Mutating a minibinder against cystatin-B

The binder covers a patch of cystatin-B made of three parts: a glycine-rich stretch near the N-terminus, a largely hydrophobic hairpin, and a short leucine-proline-histidine segment further along the chain. Cystatin-B is a small inhibitor of cysteine proteases, and the binder is a helical protein of 76 residues.

Target sequence: MSGQMCGGLGEKKQATAETQKLIDSVRSAAETKAGQTFEKYEAISFKSQVVAGTNYFVKVDVGCDKYVHLRVYQPLPHTGQPAELSGIQLNKTADDEIEYF

Starting binder sequence: SPGLTIDAAKLTLRWYREHFRAEDNLENKINIRRLFREFWREVEGQGLSEEDLRELRRMFEEYLREMDEDIRRAMQ

Backbone model:
Amino acid sequence: MSGQMCGGLGEKKQATAETQKLIDSVRSAAETKAGQTFEKYEAISFKSQVVAGTNYFVKVDVGCDKYVHLRVYQPLPHTGQPAELSGIQLNKTADDEIEYF
Amino acid sequence: SPGLTIDAAKLTLRWYREHFRAEDNLENKINIRRLFREFWREVEGQGLSEEDLRELRRMFEEYLREMDEDIRRAMQ
């Protein structure tokens, strides 16, 4: 998987409506991996990495000053395949940097 | 494979162009260009008609020229 690990994450960007739609599509998986239902689920910011598709690393406000970072893989458009949750980091703060995981 | 249509291929060509434009890091831009070329090789092997391949190739070459010029400027 060395090609997918080449290069760094892109610059931090503010979440958009498209970012929110992306993480909405994996919300059930995120709650399952977290072992909890999130009271809030708002994308705040993200970094991305192009890998024949895109890995999105998204900071999500889950309420009560708590955040999670999600890793979501979105395949190339011609495949017609949905995004997949590939990782989650719990217990993040507003100020924690989004880092590769 | 018989599953790739000209319209689907166009979506991914445009997708690469947009992600290249949004990328600020030079090494990452170079990597996107490499992946773009790899996708084009896949397109060439899909058995599309010559007319469809000709149209797609014009798009690919136009976008590749843009990427090459951008990377060249950033290296200077």
């Amino acid at each position: 998987m060395s090609g997918q690990m080449c290069g760094g994450l892109g610059e931090k960007k503010q979440a958009t409506a498209e970012t929110q739609k992306l993480i909405d599509s994996v919300r059930s998986a995120a709650e399952t991996k977290a072992g909890q239902t999130f009271e809030k689920y708002e994308a705040i910011s993200f970094k991305s990495q192009v890998v024949a598709g895109t890995n999105y690393f998204v900071k999500v406000d889950v309420g009560c000053d708590k955040y999670v970072h999600l890793r979501v893989y979105q395949p190339l458009p011609h495949t017609g395949q949905p995004a997949e949750l590939s990782g989650i980091q719990l217990n993040k703060t507003a100020d924690d940097e989004i880092e590769y995981f | 494979s018989p599953g790739l249509t000209i319209d689907a291929a166009k979506l991914t060509l445009r997708w690469y162009r947009e992600h290249f434009r949004a990328e600020d890091n030079l090494e990452n831009k170079i990597n996107i260009r490499r992946l773009f070329r790899e996708f084009w090789r896949e397109v060439e092997g899909q058995g599309l008609s010559e007319e469809d391949l000709r149209e797609l190739r014009r798009m690919f070459e136009e976008y590749l020229r843009e990427m090459d010029e951008d990377i060249r400027r950033a290296m200077q």

The binder's first helix lies across the target's hairpin, around V50 to G53, and reaches target L76, P77 and H78. Its second helix meets target G8, V50, V51 and H78. Each trial mutates the best design so far, called the baseline, and is compared with it. All structures and outcomes here come from computational prediction and evaluation of the interface, not from measurement.

1. With W15V+Y16L, predicted affinity falls sharply. In the starting binder's first helix, W15 spreads over target V50, G53, L76 and P77, while Y16 rests on target L76. The mutant cannot be placed reliably on the target. Shrinking two neighboring aromatic residues at once may remove too much contact surface, though their separate effects are unknown.

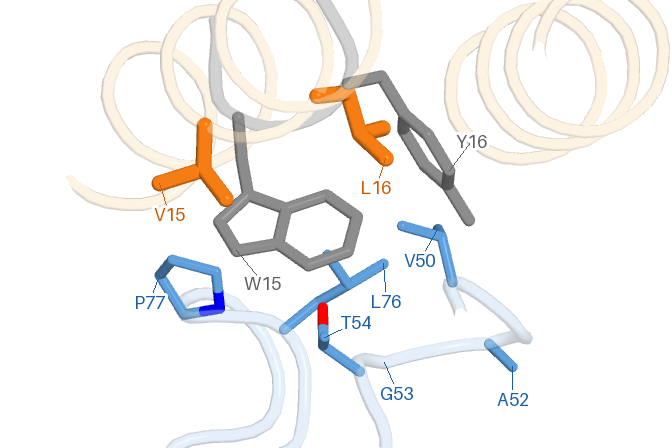
W15V+Y16L near target V50, G53, L76 and P77, with old side chains in gray, new ones in orange and target residues in blue. Dashes in these pictures mark polar contacts in a single prediction; the text follows the consensus of the predictions, so the two can differ.

2. L11F+N28E is predicted to weaken binding greatly. Binder L11, in the first helix, only grazes target P77, and N28, in the second, hydrogen-bonds to the backbone of target G8. The mutant's binding position is too uncertain to interpret. Glutamate lacks the amide hydrogen-bond donor of asparagine, and phenylalanine needs more room than leucine, so either could be responsible.

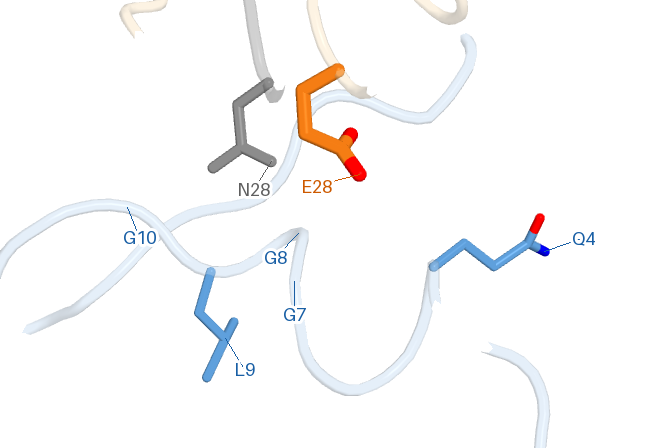
N28E near target Q4 and G7 to G10.

3. Under A8G, predicted affinity rises. Binder A8 sits in the first helix against target H78, and the glycine that replaces it hardly reaches that ring. The contacts offer no direct explanation for the gain, although removing a methyl group might let the histidine settle more comfortably among its other partners. A8G enters the baseline.

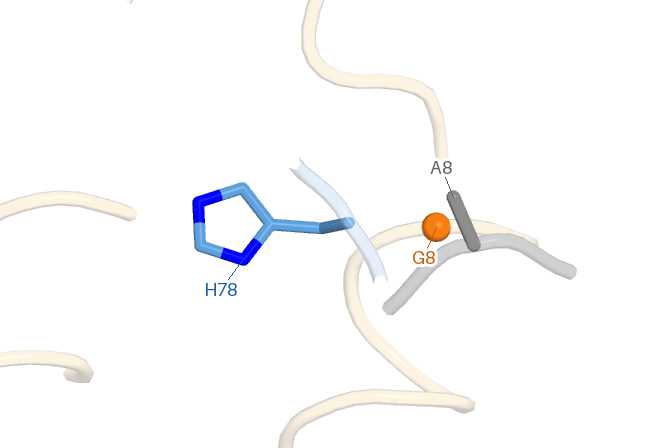
A8G beside target H78.

4. Predicted affinity decreases with I32L. Both side chains lie against target V50 from the second helix, but binder H19 now loses its contact with V50, and binder N28 no longer nestles against target G8. Leucine is the same size as isoleucine and branches further from the backbone, which may be enough to shift the surrounding fit. I32 stays.

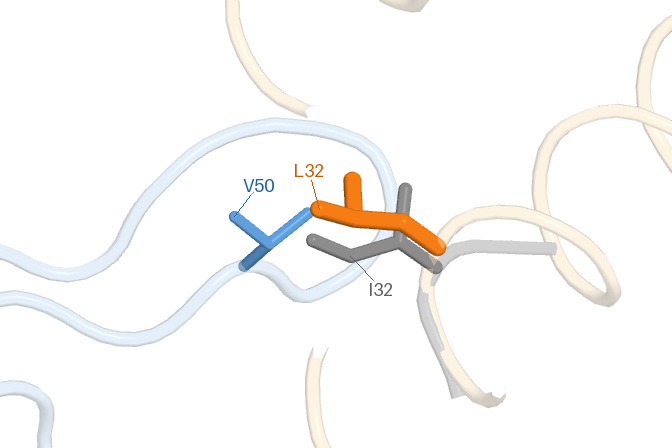
I32L beside target V50.

5. T12S+N28A brings a large drop in predicted affinity. Binder T12, in the first helix, touches target L76 and H78 and hydrogen-bonds to both the backbone and side chain of H78. Serine keeps those bonds but, lacking threonine's methyl group, loses L76. Alanine at binder position 28 gives up the hydrogen bond and close fit with target G8. Each mutation removes something, so the loss cannot be assigned to one.

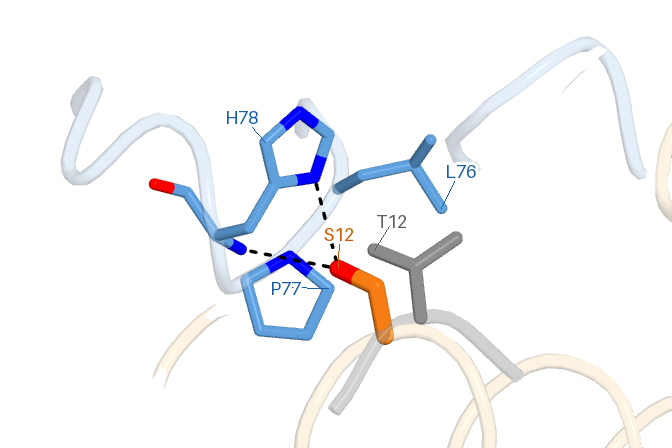
T12S beside target L76, P77 and H78.

6. L35I is predicted to weaken binding substantially. From the second helix, binder L35 covers both target V50 and V51, whereas isoleucine holds only V51. A new contact between binder W15 and target T54 does not make up for it. Leucine's shape seems better suited to spanning the adjacent valines, and the baseline keeps it.

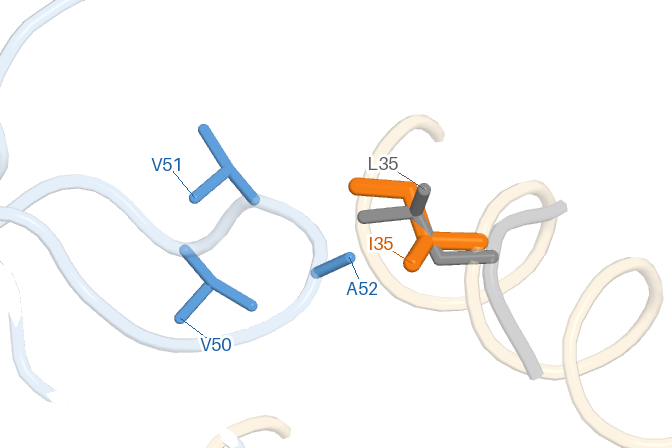
L35I beside target V50, V51 and A52.

7. With Y16F, predicted affinity falls steeply. The binder's phenylalanine rests on target L76 just as the tyrosine does, so the contacts do not account for the result. The only chemical difference is the hydroxyl group, which appears to matter even though it shows no hydrogen bond to the target. Y16 is retained.

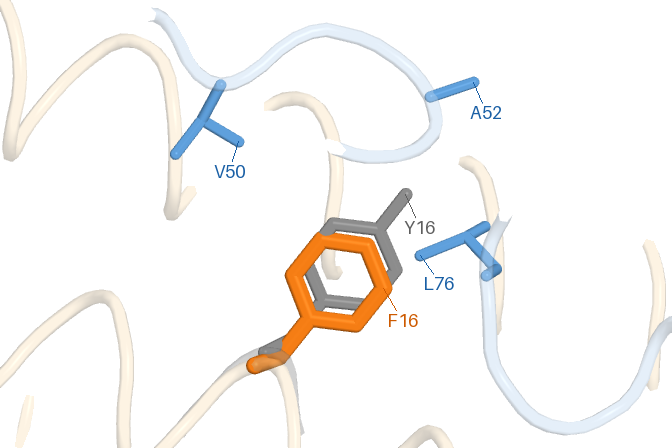
Y16F near target V50, A52 and L76.

8. N31H+F39Y lowers predicted affinity. Both positions are in the binder's second helix. N31 only brushes target M5 and V50, while histidine there hydrogen-bonds to the backbone of M5 and leans on target C6. At position 39, tyrosine keeps phenylalanine's contact with target H78. The design gains contacts and still fares worse, and this trial alone cannot say which mutation is the cause.

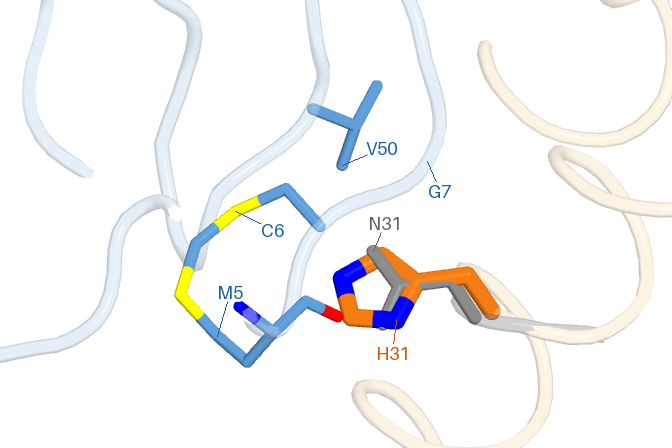
N31H near target M5, C6, G7 and V50.

9. For F39Y alone, predicted affinity also decreases. The ring still meets target H78, and binder N31 picks up a contact with target C6, so no lost interaction explains the drop. Perhaps the added hydroxyl is costly to bury or crowds the site. F39Y could therefore account for the previous result, leaving the effect of N31H by itself unknown. F39 stays.

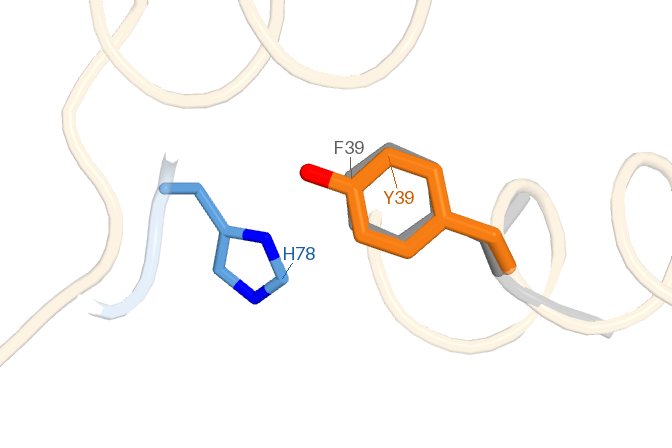
F39Y beside target H78.

10. G8E+T12N causes predicted affinity to fall a long way. Binder G8 leaves space beside target H78, and T12, one helical turn along, hydrogen-bonds to that histidine while touching target L76. The prediction finds no dependable arrangement for the mutant complex. A long charged side chain may crowd H78, and asparagine may fail to reproduce threonine's geometry, but the two are not separated here.

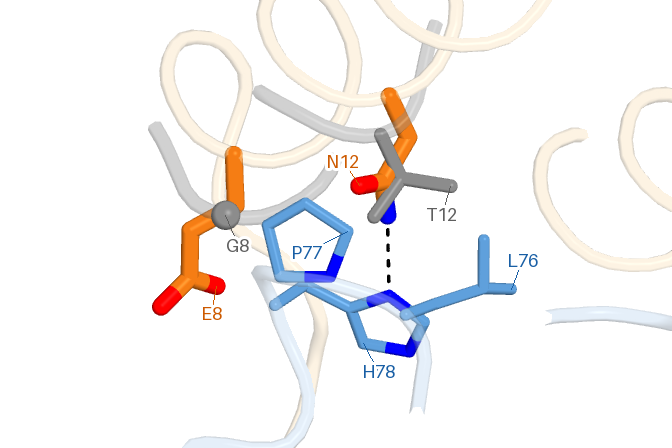
G8E+T12N near target L76, P77 and H78.

11. H19K is predicted to strengthen binding. Binder H19, in the first helix, lies against target V50. Lysine preserves that contact and adds a hydrogen bond to target Y56, on a strand of the hairpin. The likely advantage is a flexible hydrocarbon chain that can cover the valine while carrying an amino group out to the tyrosine. The baseline now holds A8G+H19K.

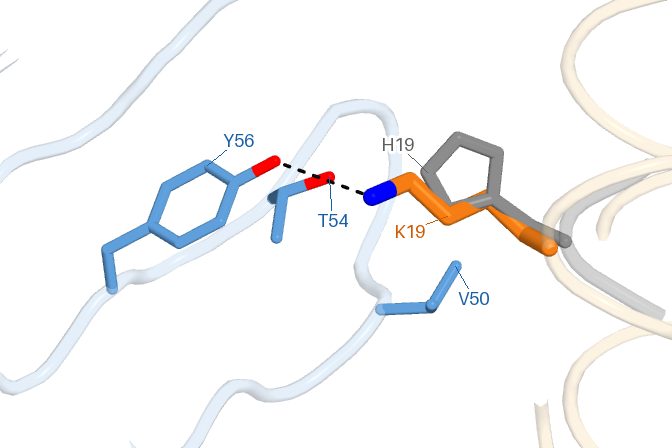
H19K beside target V50, T54 and Y56.

12. With I32L+F39L, predicted affinity decreases heavily. In the baseline, these second-helix residues contact target V50 and H78 respectively, and the mutant has no trustworthy binding position. I32L was already unfavorable in trial 4, and removing the aromatic ring beside H78 may compound the problem. The pair is discarded.

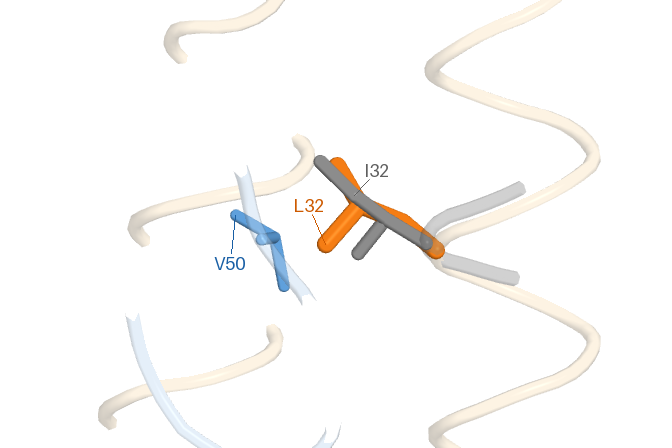
I32L next to target V50.

13. W15H+D24E increases predicted affinity. Histidine at binder position 15 keeps the contact with target P77 but gives up tryptophan's contacts with V50, G53 and L76, and binder K19 gains one with target T54. In the binder loop after the first helix, D24 only skims target E11, whereas the longer glutamate brings its negative charge close to that acidic residue. Neither change looks helpful from its own contacts. The smaller ring may let K19 fit more closely, but that is an inference from a double mutant. Both mutations join the baseline.

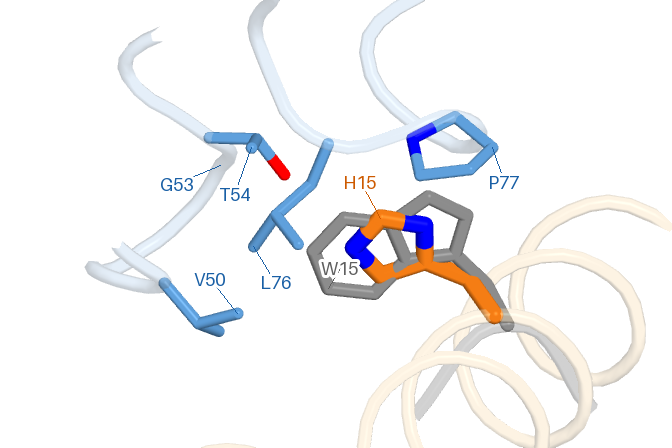
W15H near target V50, G53, T54, L76 and P77.

14. Predicted affinity falls with K19R. Arginine still lies on target V50 and forms hydrogen bonds to target S48 and T54, but it loses lysine's bond to Y56 and its snug fit against T54. Since the charge is unchanged, the preference probably reflects the shape and placement of the side chain's tip. K19 remains.

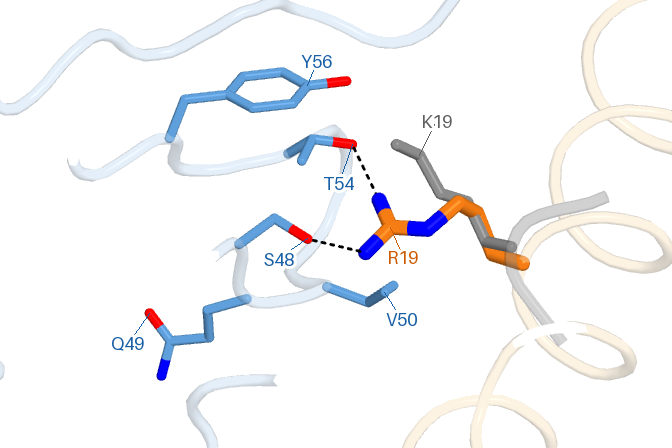
K19R among target S48, V50, T54 and Y56.

15. T12S+K19R is predicted to weaken binding severely. Binder S12 again keeps the hydrogen bonds to target H78 and loses target L76, while R19 retains only its contact with target V50. New hydrogen bonds from binder H15 to target T54, and from the backbone of binder A22 to target K13, do not compensate. The drop exceeds that of K19R alone, which suggests that threonine's methyl group matters and agrees with trial 5.

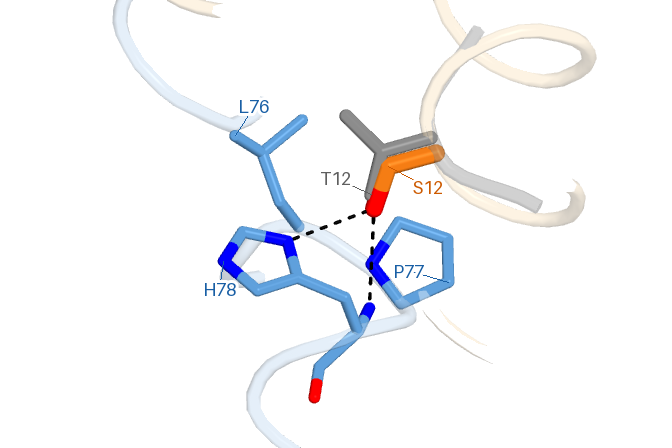
T12S next to target L76, P77 and H78.

16. L11R leaves predicted affinity essentially unchanged. Binder L11 just reaches target P77, and arginine makes only glancing contact with P77 and H78. A position at the rim of the interface can plausibly accept a long charged side chain by leaving it in solvent. With nothing gained, L11 stays.

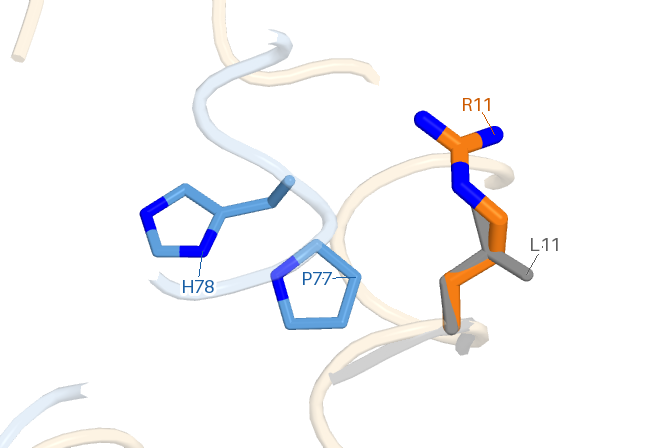
L11R near target P77 and H78.

17. After E51R, predicted affinity holds steady. This position is in the binder's third helix, and neither glutamate nor arginine makes a lasting contact with the target. The charge reversal is probably too far from the interface to matter, and it is not carried forward.

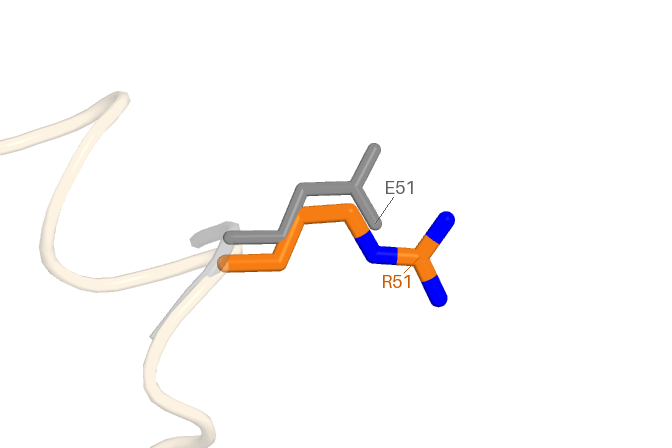
E51R, with no target residue close enough to be drawn.

18. E24Q makes no appreciable difference to predicted affinity. Glutamine removes the like-charge pairing between binder E24 and target E11, leaving only a faint contact. Any repulsion between these loop residues thus appears to cost little. The result also hints that the gain in trial 13 owes more to W15H, although that mutation is never tested alone. The baseline keeps E24.

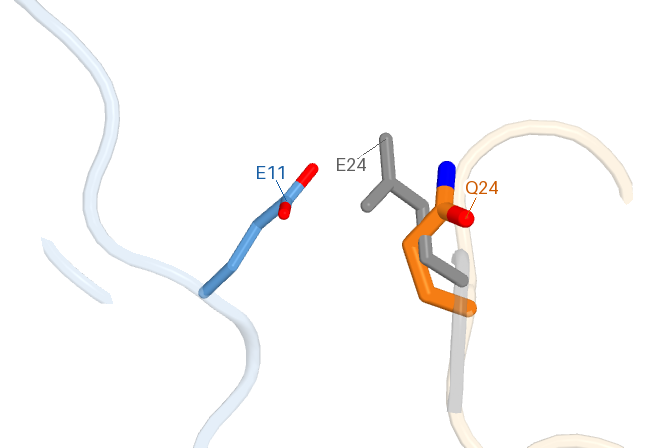
E24Q beside target E11.

The best design is the baseline established in trial 13, which carries A8G+W15H+H19K+D24E. Its predicted affinity is far higher than that of the starting binder, and its interface is modelled with confidence.

Final binder sequence: SPGLTIDGAKLTLRHYREKFRAEENLENKINIRRLFREFWREVEGQGLSEEDLRELRRMFEEYLREMDEDIRRAMQ

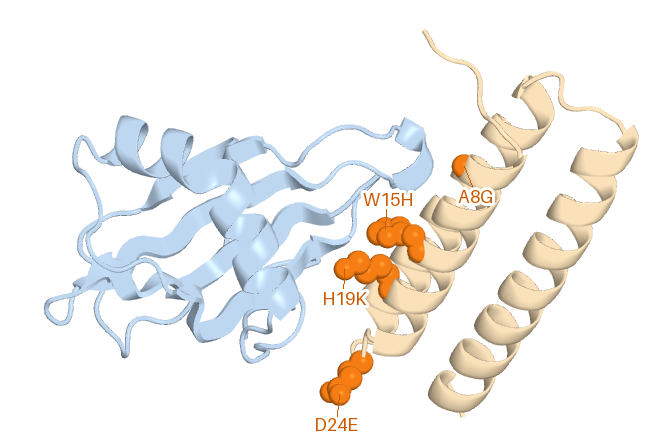
The whole final complex, with the target in pale blue, the binder in pale orange and the side chains that differ from the start as orange spheres.

Around target L76, P77 and H78, the predictions favor a close fit with little spare bulk. Binder T12 supplies a hydroxyl for H78 and a methyl group for L76, while L4 and F39 also lie against H78. Glycine is preferred to alanine at binder position 8, tyrosine to phenylalanine at 16, and phenylalanine to tyrosine at 39. At position 15, a histidine touching P77 is sufficient, at least alongside K19 and E24.

On the hairpin, the predictions favor precisely shaped hydrophobic side chains: binder I32 against target V50, and L35 across V50 and V51. Lysine does better than histidine or arginine at binder position 19, where it lies along target V50 and T54 and hydrogen-bonds to Y56. The binder's N28 and N31 amides bond to the backbone of target G8 and V50 respectively in the final model. N28 is worth keeping, although it is only ever replaced together with another residue.

The changes to avoid are often those that look conservative, since I32L, L35I, Y16F, F39Y and K19R each lower predicted affinity alone, and both designs containing T12S fare much worse. The charge changes tried at binder positions 11, 24 and 51 have little effect. What the predictions chiefly favor on this target is exact side-chain shape around V50, V51, L76 and H78, supported by well-placed hydrogen bonds.